Mutations in a minibinder against an HTH cro/C1-type domain-containing protein

The target was an HTH cro/C1-type domain-containing protein from Pseudomonadota.

Target sequence: MNALTNIQYINNEQGVPAFAVMPIATLNWLKEKANFSDPIETGIPESVAKLALLNDYSALRAWREHLGLTQAEVASRLGISQAAYSQHENSQTLRKSTRIKIATALGINSAQLDF

Starting binder sequence: MALYRLSVFRNDGELLSRDFDSEEEVARTVARAWLIFFPGRPGEAEIRVFREDGKLVLEAIYPDGAIRFRIVVERLQ

Computed backbone of the complex, before any changes:
Amino acid sequence: MNALTNIQYINNEQGVPAFAVMPIATLNWLKEKANFSDPIETGIPESVAKLALLNDYSALRAWREHLGLTQAEVASRLGISQAAYSQHENSQTLRKSTRIKIATALGINSAQLDF
Amino acid sequence: MALYRLSVFRNDGELLSRDFDSEEEVARTVARAWLIFFPGRPGEAEIRVFREDGKLVLEAIYPDGAIRFRIVVERLQ
């Protein structure tokens, strides 16, 4: 299915496309696929907050447990070993690119891991 | 005994409560709670910080007033 077929273009005076018109739903879908840095709501469920704050879990572990996923399942989605993924959950720091990849594997926005 | 108690409320309901033995730990946990419950963008919620009955209260009120989060820190001794 072509999610981009509902985009219409407006040309400038030289006949070159200069503006695009799309439904808001299409724009939001594109922003999610492009991982835009727009201001976003926190989007952190209460159960994730409880896991993290009551147990001192990392954001990664809190989200994974909330979603009912094992370390092996997340590692498989990432194409890495379970041991490598476990190290990410226990790390105090993560590269931005690694955080984005994990967020994608969890089905969340990377900003939802920034706590 | 514990030195501090952190509580988080959604409207009138307590979401969590945890006691701490150190100021560093409670301060770190308050910072995490802030990032979880309070918006990163000004204007998305009304934010208040005040003291009530000796307790530190951080409050975020989301638009239309339907949802209010409070982070409350109390010194126990």
């Amino acid at each position: 299915m072509n999610a981009l077929t509902n985009i219409q273009y407006i040309n400038n005076e030289q006949g070159v496309p200069a503006f695009a018109v799309m439904p808001i739903a299409t724009l939001n879908w594109l922003k999610e696929k492009a991982n835009f840095s727009d201001p976003i709501e926190t989007g952190i469920p209460e159960s994730v907050a409880k896991l993290a704050l009551l147990n001192d879990y990392s954001a990664l572990r809190a989200w994974r447990e909330h979603l009912g996923l094992t370390q092996a399942e997340v590692a498989s989605r990432l194409g890495i070993s379970q041991a490598a993924y476990s190290q990410h959950e226990n790390s105090q720091t993560l590269r931005k690119s690694t955080r984005i990849k994990i967020a994608t594997a969890l089905g969340i926005n990377s900003a939802q891991l920034d706590f | 005994m514990a030195l501090y108690r952190l509580s988080v409320f959604r409207n009138d309901g307590e979401l969590l409560s945890r006691d701490f033995d150190s100021e560093e730990e409670v301060a770190r946990t308050v910072a995490r709670a802030w990032l979880i419950f309070f918006p990163g963008r000004p204007g998305e919620a009304e934010i208040r910080v005040f003291r009530e009955d000796g307790k530190l209260v951080l409050e975020a009120i989301y638009p239309d007033g339907a949802i209010r989060f409070r982070i409350v820190v109390e010194r126990l001794q």

All structures and changes in binding described here were computed, and none was measured.

Round 1. The mutation I36Q, in the binder's first helix, decreased predicted affinity sharply. I36 had packed against target I44, A49, L53 and F115, while its backbone hydrogen-bonded to target T42. The glutamine variant could not be placed reliably on the target, probably because a polar amide suited this hydrophobic patch poorly. The starting design remained the running best.

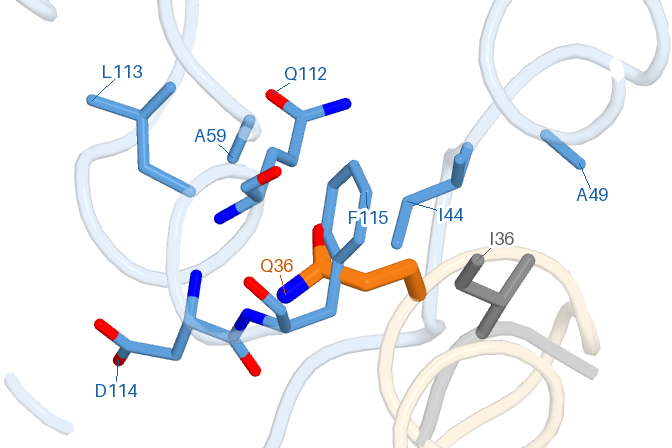
I36Q overlaid on the earlier pose near target I44, A49 and F115, with the old side chain in gray, the new one in orange and target residues in blue. Dashes in these pictures mark polar contacts in a single prediction; the discussion ignores those that don't recur across predictions.

Round 2. R32W in the first helix, combined with the loop mutations R41F and E44S, gave a far poorer predicted binder and was discarded. Binder R32 had hydrogen-bonded to the backbone of target A52 and Y57 and rested against target F115. Binder R41 had made no stable contact, and E44 had only grazed target E41. No dependable pose emerged for the variant. Loss of the R32 hydrogen bonds was a plausible cause, although the three mutations were not separated.

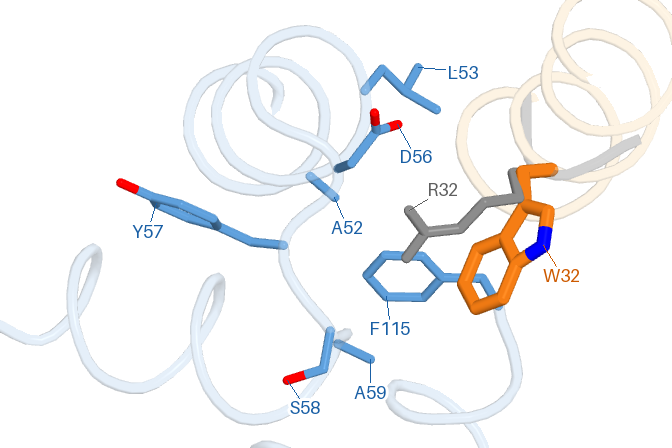
R32W overlaid on the earlier pose, with target A52, L53, Y57 and F115.

Round 3. With L35R, in the first helix, predicted affinity increased, and the variant became the running best. Both leucine and arginine packed against target F115, so the contacts did not explain the gain. Arginine may have preserved the packing through its aliphatic stem while bringing a positive charge near target D114.

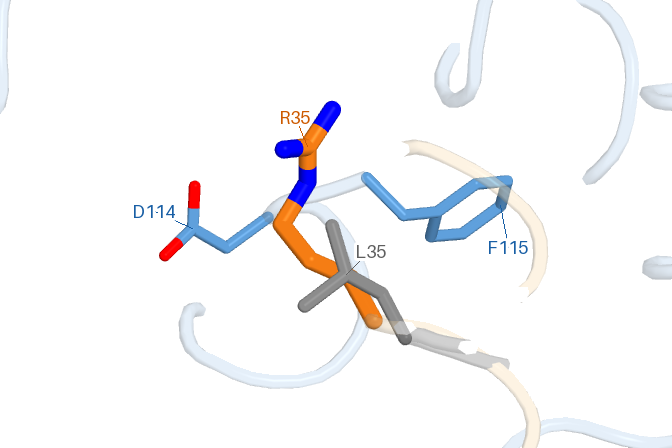
L35R beside target D114 and F115.

Round 4. S17E, in the second strand, was predicted to be harmless but brought no gain, and it was not retained. Serine and glutamate each only brushed target L54, suggesting a peripheral position. A contact between binder R68 and target E41 disappeared without evident cost.

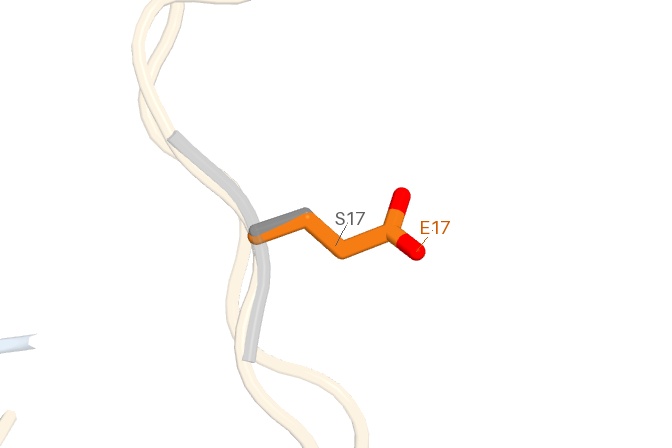
S17E, with no target residue close enough to be drawn.

Round 5. When V26L and the reversion R35L in the first helix were combined with F69Y in the fifth strand, the modelled interface deteriorated. Binder position 26 had no stable contact in either form, and L35 still lay against target F115. Binder F69 had packed against target I40, whereas Y69 only skimmed target E46. The pose shifted, and binder R68 lost target E41. Round 3 suggested that the reversion contributed, but the other mutations may also have mattered. None was kept.

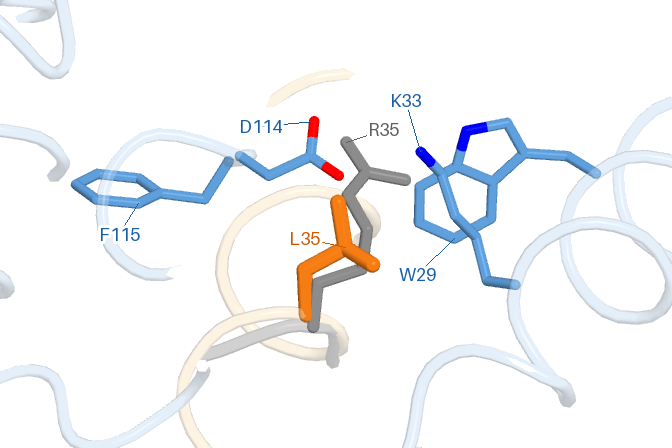
R35L near target W29, K33, D114 and F115, with the old binder overlaid on the new pose.

Round 6. L16F, in the second strand, made a poorer predicted binder, so leucine stayed. Phenylalanine met the same target residues, K50, L53 and L54, but the pose moved. Binder R32 gained contact with target L53, while binder R10, L15 and F37 lost packing against target E46, K50 and L53, respectively. The larger ring probably fitted only by displacing the binder.

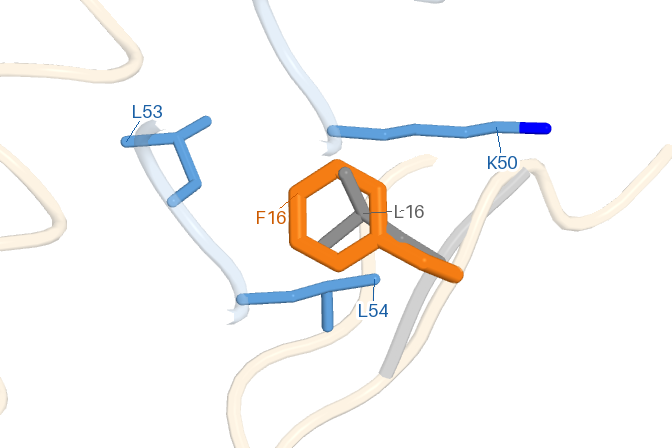
L16F against target K50, L53 and L54, with the old binder overlaid on the new pose.

Round 7. The loop mutation G40R was predicted to be helpful and joined L35R in the running best. Glycine had made no lasting contact, whereas arginine packed against target T42 and hydrogen-bonded to the backbone of target A111 and D114. A long side chain tipped with hydrogen-bond donors is well suited to reaching backbone carbonyls. These gains apparently outweighed the packing lost by binder R10, L15 and F37 against target E46, K50 and L53.

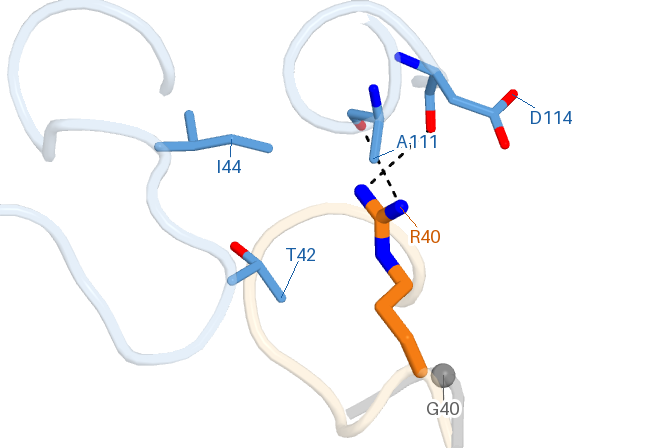
G40R with target T42, I44, A111 and D114.

Round 8. M1S, at the binder's N terminus, left predicted affinity essentially unchanged. Neither side chain engaged the target consistently, and the mutation was not carried forward.

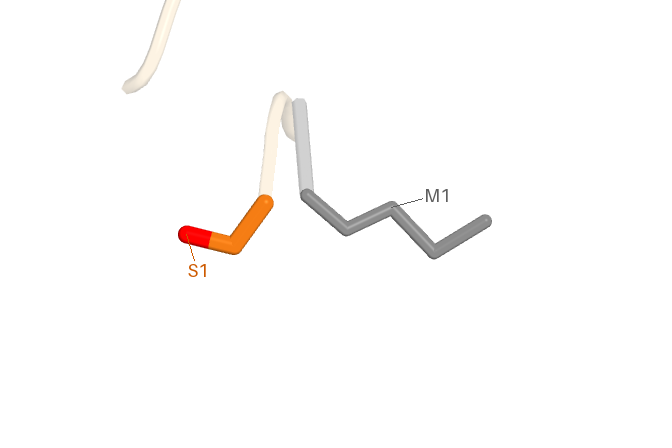
M1S, with no target residue near enough to show.

Round 9. Following R18N, in the second strand, predicted affinity decreased, and arginine was retained. Binder R18 had hydrogen-bonded to the backbone of target L53, packed against L54 and formed a salt bridge with D56. Asparagine kept the packing and bonded to the backbone of both leucines, but could not supply the charge. The lost ion pair probably accounted for the decline, even though binder R32 now paired with target D56 and touched L53.

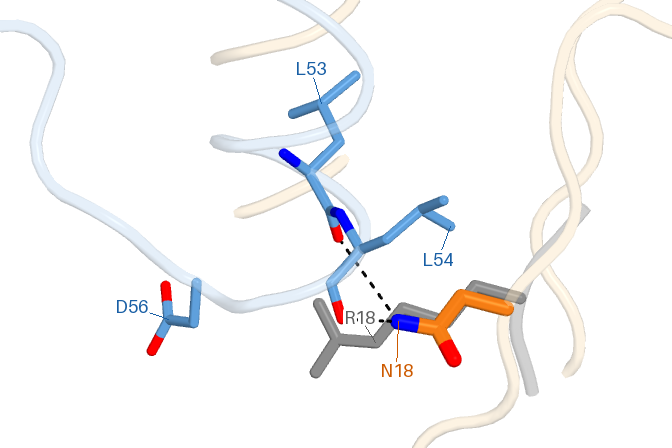
R18N with target L53, L54 and D56.

Round 10. When G13R in the second strand was combined with E25S in the first helix and E44G in a loop, the modelled interface improved, and all three entered the running best. Binder R13 formed a salt bridge with target E46 where glycine had made no stable contact. Binder positions 25 and 44 had no persistent partner before or after, while binder T29 gained packing against target L53. The salt bridge was the most visible explanation, but removing two negative charges may also have helped, and no mutation was tested alone.

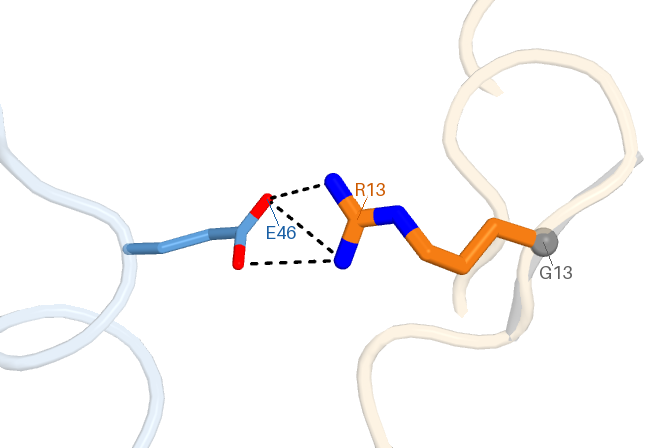
G13R and target E46, with the old binder overlaid on the new pose.

Round 11. R32N, in the first helix, was predicted to be very harmful and was dropped. Arginine had hydrogen-bonded to the backbone of target A52 and Y57 and packed against L53 and F115, whereas asparagine barely reached L53. Binder A33 and F37 gained contact with that leucine, and binder T29 lost it. Asparagine can also donate hydrogen bonds, but was presumably too short to make them here.

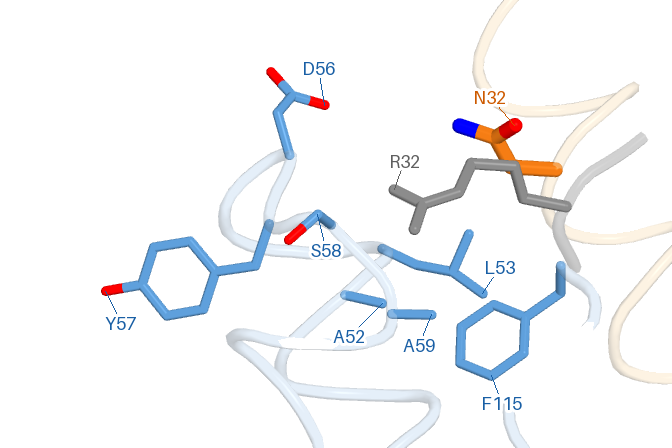
R32N among target A52, L53, Y57 and F115.

Round 12. T29L in the first helix, together with the loop mutations R41K and P63M, caused a large decrease in predicted affinity, and the set was rejected. Binder L29 packed against target L53 as threonine had, and neither loop position made a stable contact in either form. Elsewhere, binder R13 came close to the like-charged target K50, and binder R40 lost its packing against target T42. These indirect changes may have been costly, but could not be assigned to one mutation.

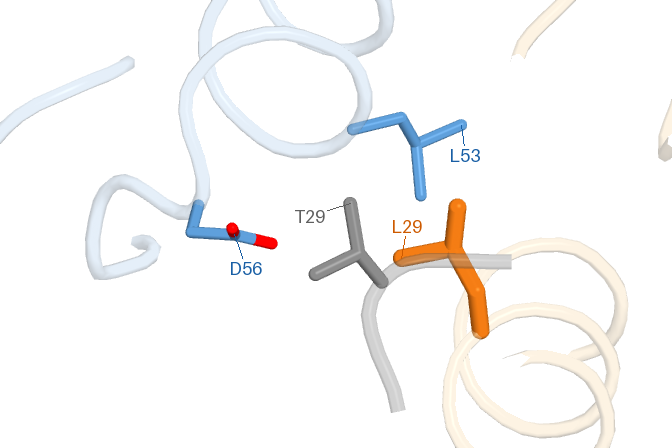
T29L beside target L53 and D56.

Round 13. The first-helix mutation R32E produced a much poorer predicted binder, leaving the running best unchanged. No reliable bound pose was obtained. Glutamate could not replace arginine as a donor to the backbone of target A52 and Y57, and target D56 may have repelled it. Together with round 11, this suggested that the site needed both reach and hydrogen-bond donors.

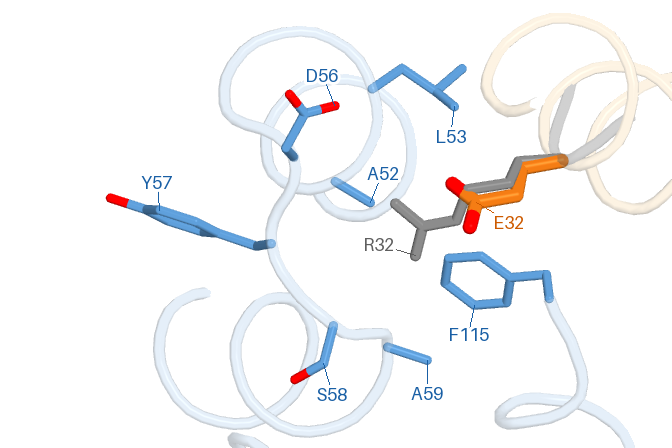
R32E overlaid on the earlier pose, with target A52, D56, Y57 and F115.

Round 14. With R13P in the second strand, F37H in the first helix and Y62Q in a loop, the modelled interface deteriorated severely, and none was adopted. Proline removed the salt bridge to target E46. Binder F37 had packed against target A49, whereas histidine made only glancing contacts with target I40, A49 and L53. Binder T29 and R40 also lost packing. New contacts from binder Q62, R10 and A33 to target I40, E41 and L53, respectively, evidently did not compensate. The share of each mutation remained unresolved.

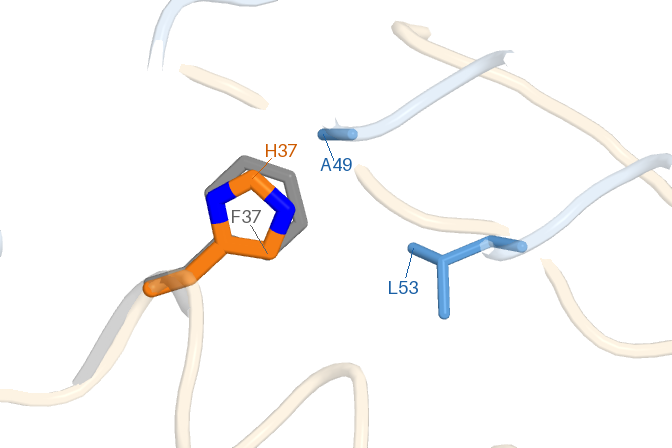
F37H near target A49 and L53, with the old binder overlaid on the new pose.

Round 15. R35K, in the first helix, made little difference to predicted affinity, and arginine stayed. By this stage binder R35 formed a salt bridge with target D114 and a hydrogen bond to its backbone, besides packing against target F115. Lysine lost only the hydrogen bond, suggesting that a long, positively charged side chain was sufficient.

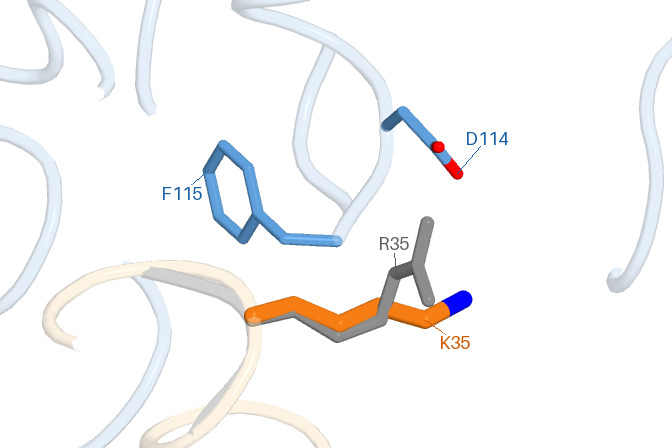
R35K beside target D114 and F115, with the old binder overlaid on the new pose.

Round 16. F37S, in the first helix, decreased predicted affinity steeply and was not kept. Serine gave up the packing against target A49 and only grazed T42. Binder R40 also lost its contact with target T42 and its hydrogen bond to D114, although binder L15, A33 and P39 gained packing. The phenyl ring probably both covered hydrophobic surface and helped position the following loop.

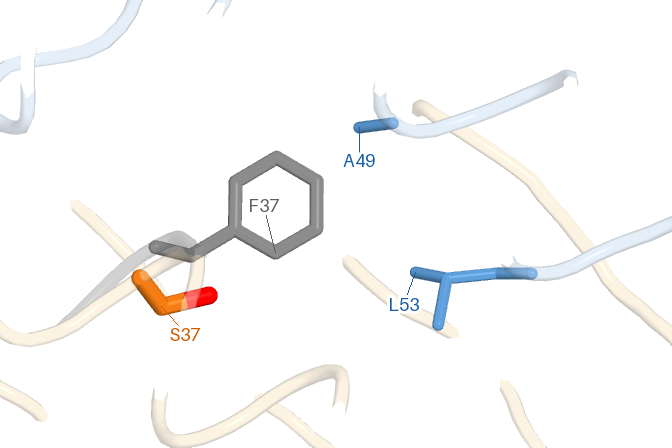
F37S with target A49 and L53.

Round 17. The loop mutation G44M was predicted to be neutral and was not adopted. Glycine had no stable contact, and methionine made only a marginal one with target E41, consistent with a position at the edge of the interface.

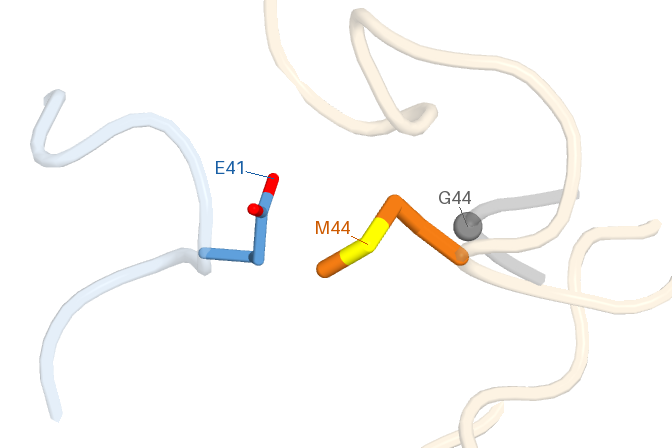
G44M near target E41, with the old binder overlaid on the new pose.

The best design overall was that of round 10, carrying G13R, E25S, L35R, G40R and E44G. It was a far better predicted binder than the starting design, and its interface was modelled with confidence.

Final binder sequence: MALYRLSVFRNDRELLSRDFDSEESVARTVARAWRIFFPRRPGGAEIRVFREDGKLVLEAIYPDGAIRFRIVVERLQ

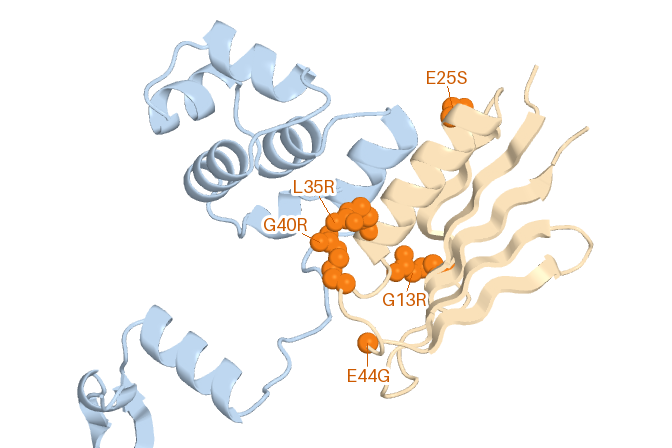
The final complex, with the target in pale blue, the binder in pale orange and side chains that differ from the start as orange spheres.

The predictions favored a hydrophobic center surrounded by long, positively charged side chains. At the center, binder I36 covered target I44, A49, L53 and F115, and binder F37 provided a large nonpolar group against target A49. Binder L16, preferred over phenylalanine, lay against target K50, L53 and L54. Binder L15 and T29 added packing against target E46 and L53.

Around this center, the predictions favored arginine at binder positions 32 and 40 to reach the target backbone, arginine at 18 to pair with target D56, and arginine or lysine at 35 to pair with target D114. Arginine at 13, opposite target E46, was favored as part of a combination. The changes to avoid were polar residues at binder positions 36 and 37, a shorter or acidic residue at 32, loss of the charge at 18 and extra bulk at 16. The single mutations tried at positions 1, 17 and 44 had little predicted effect.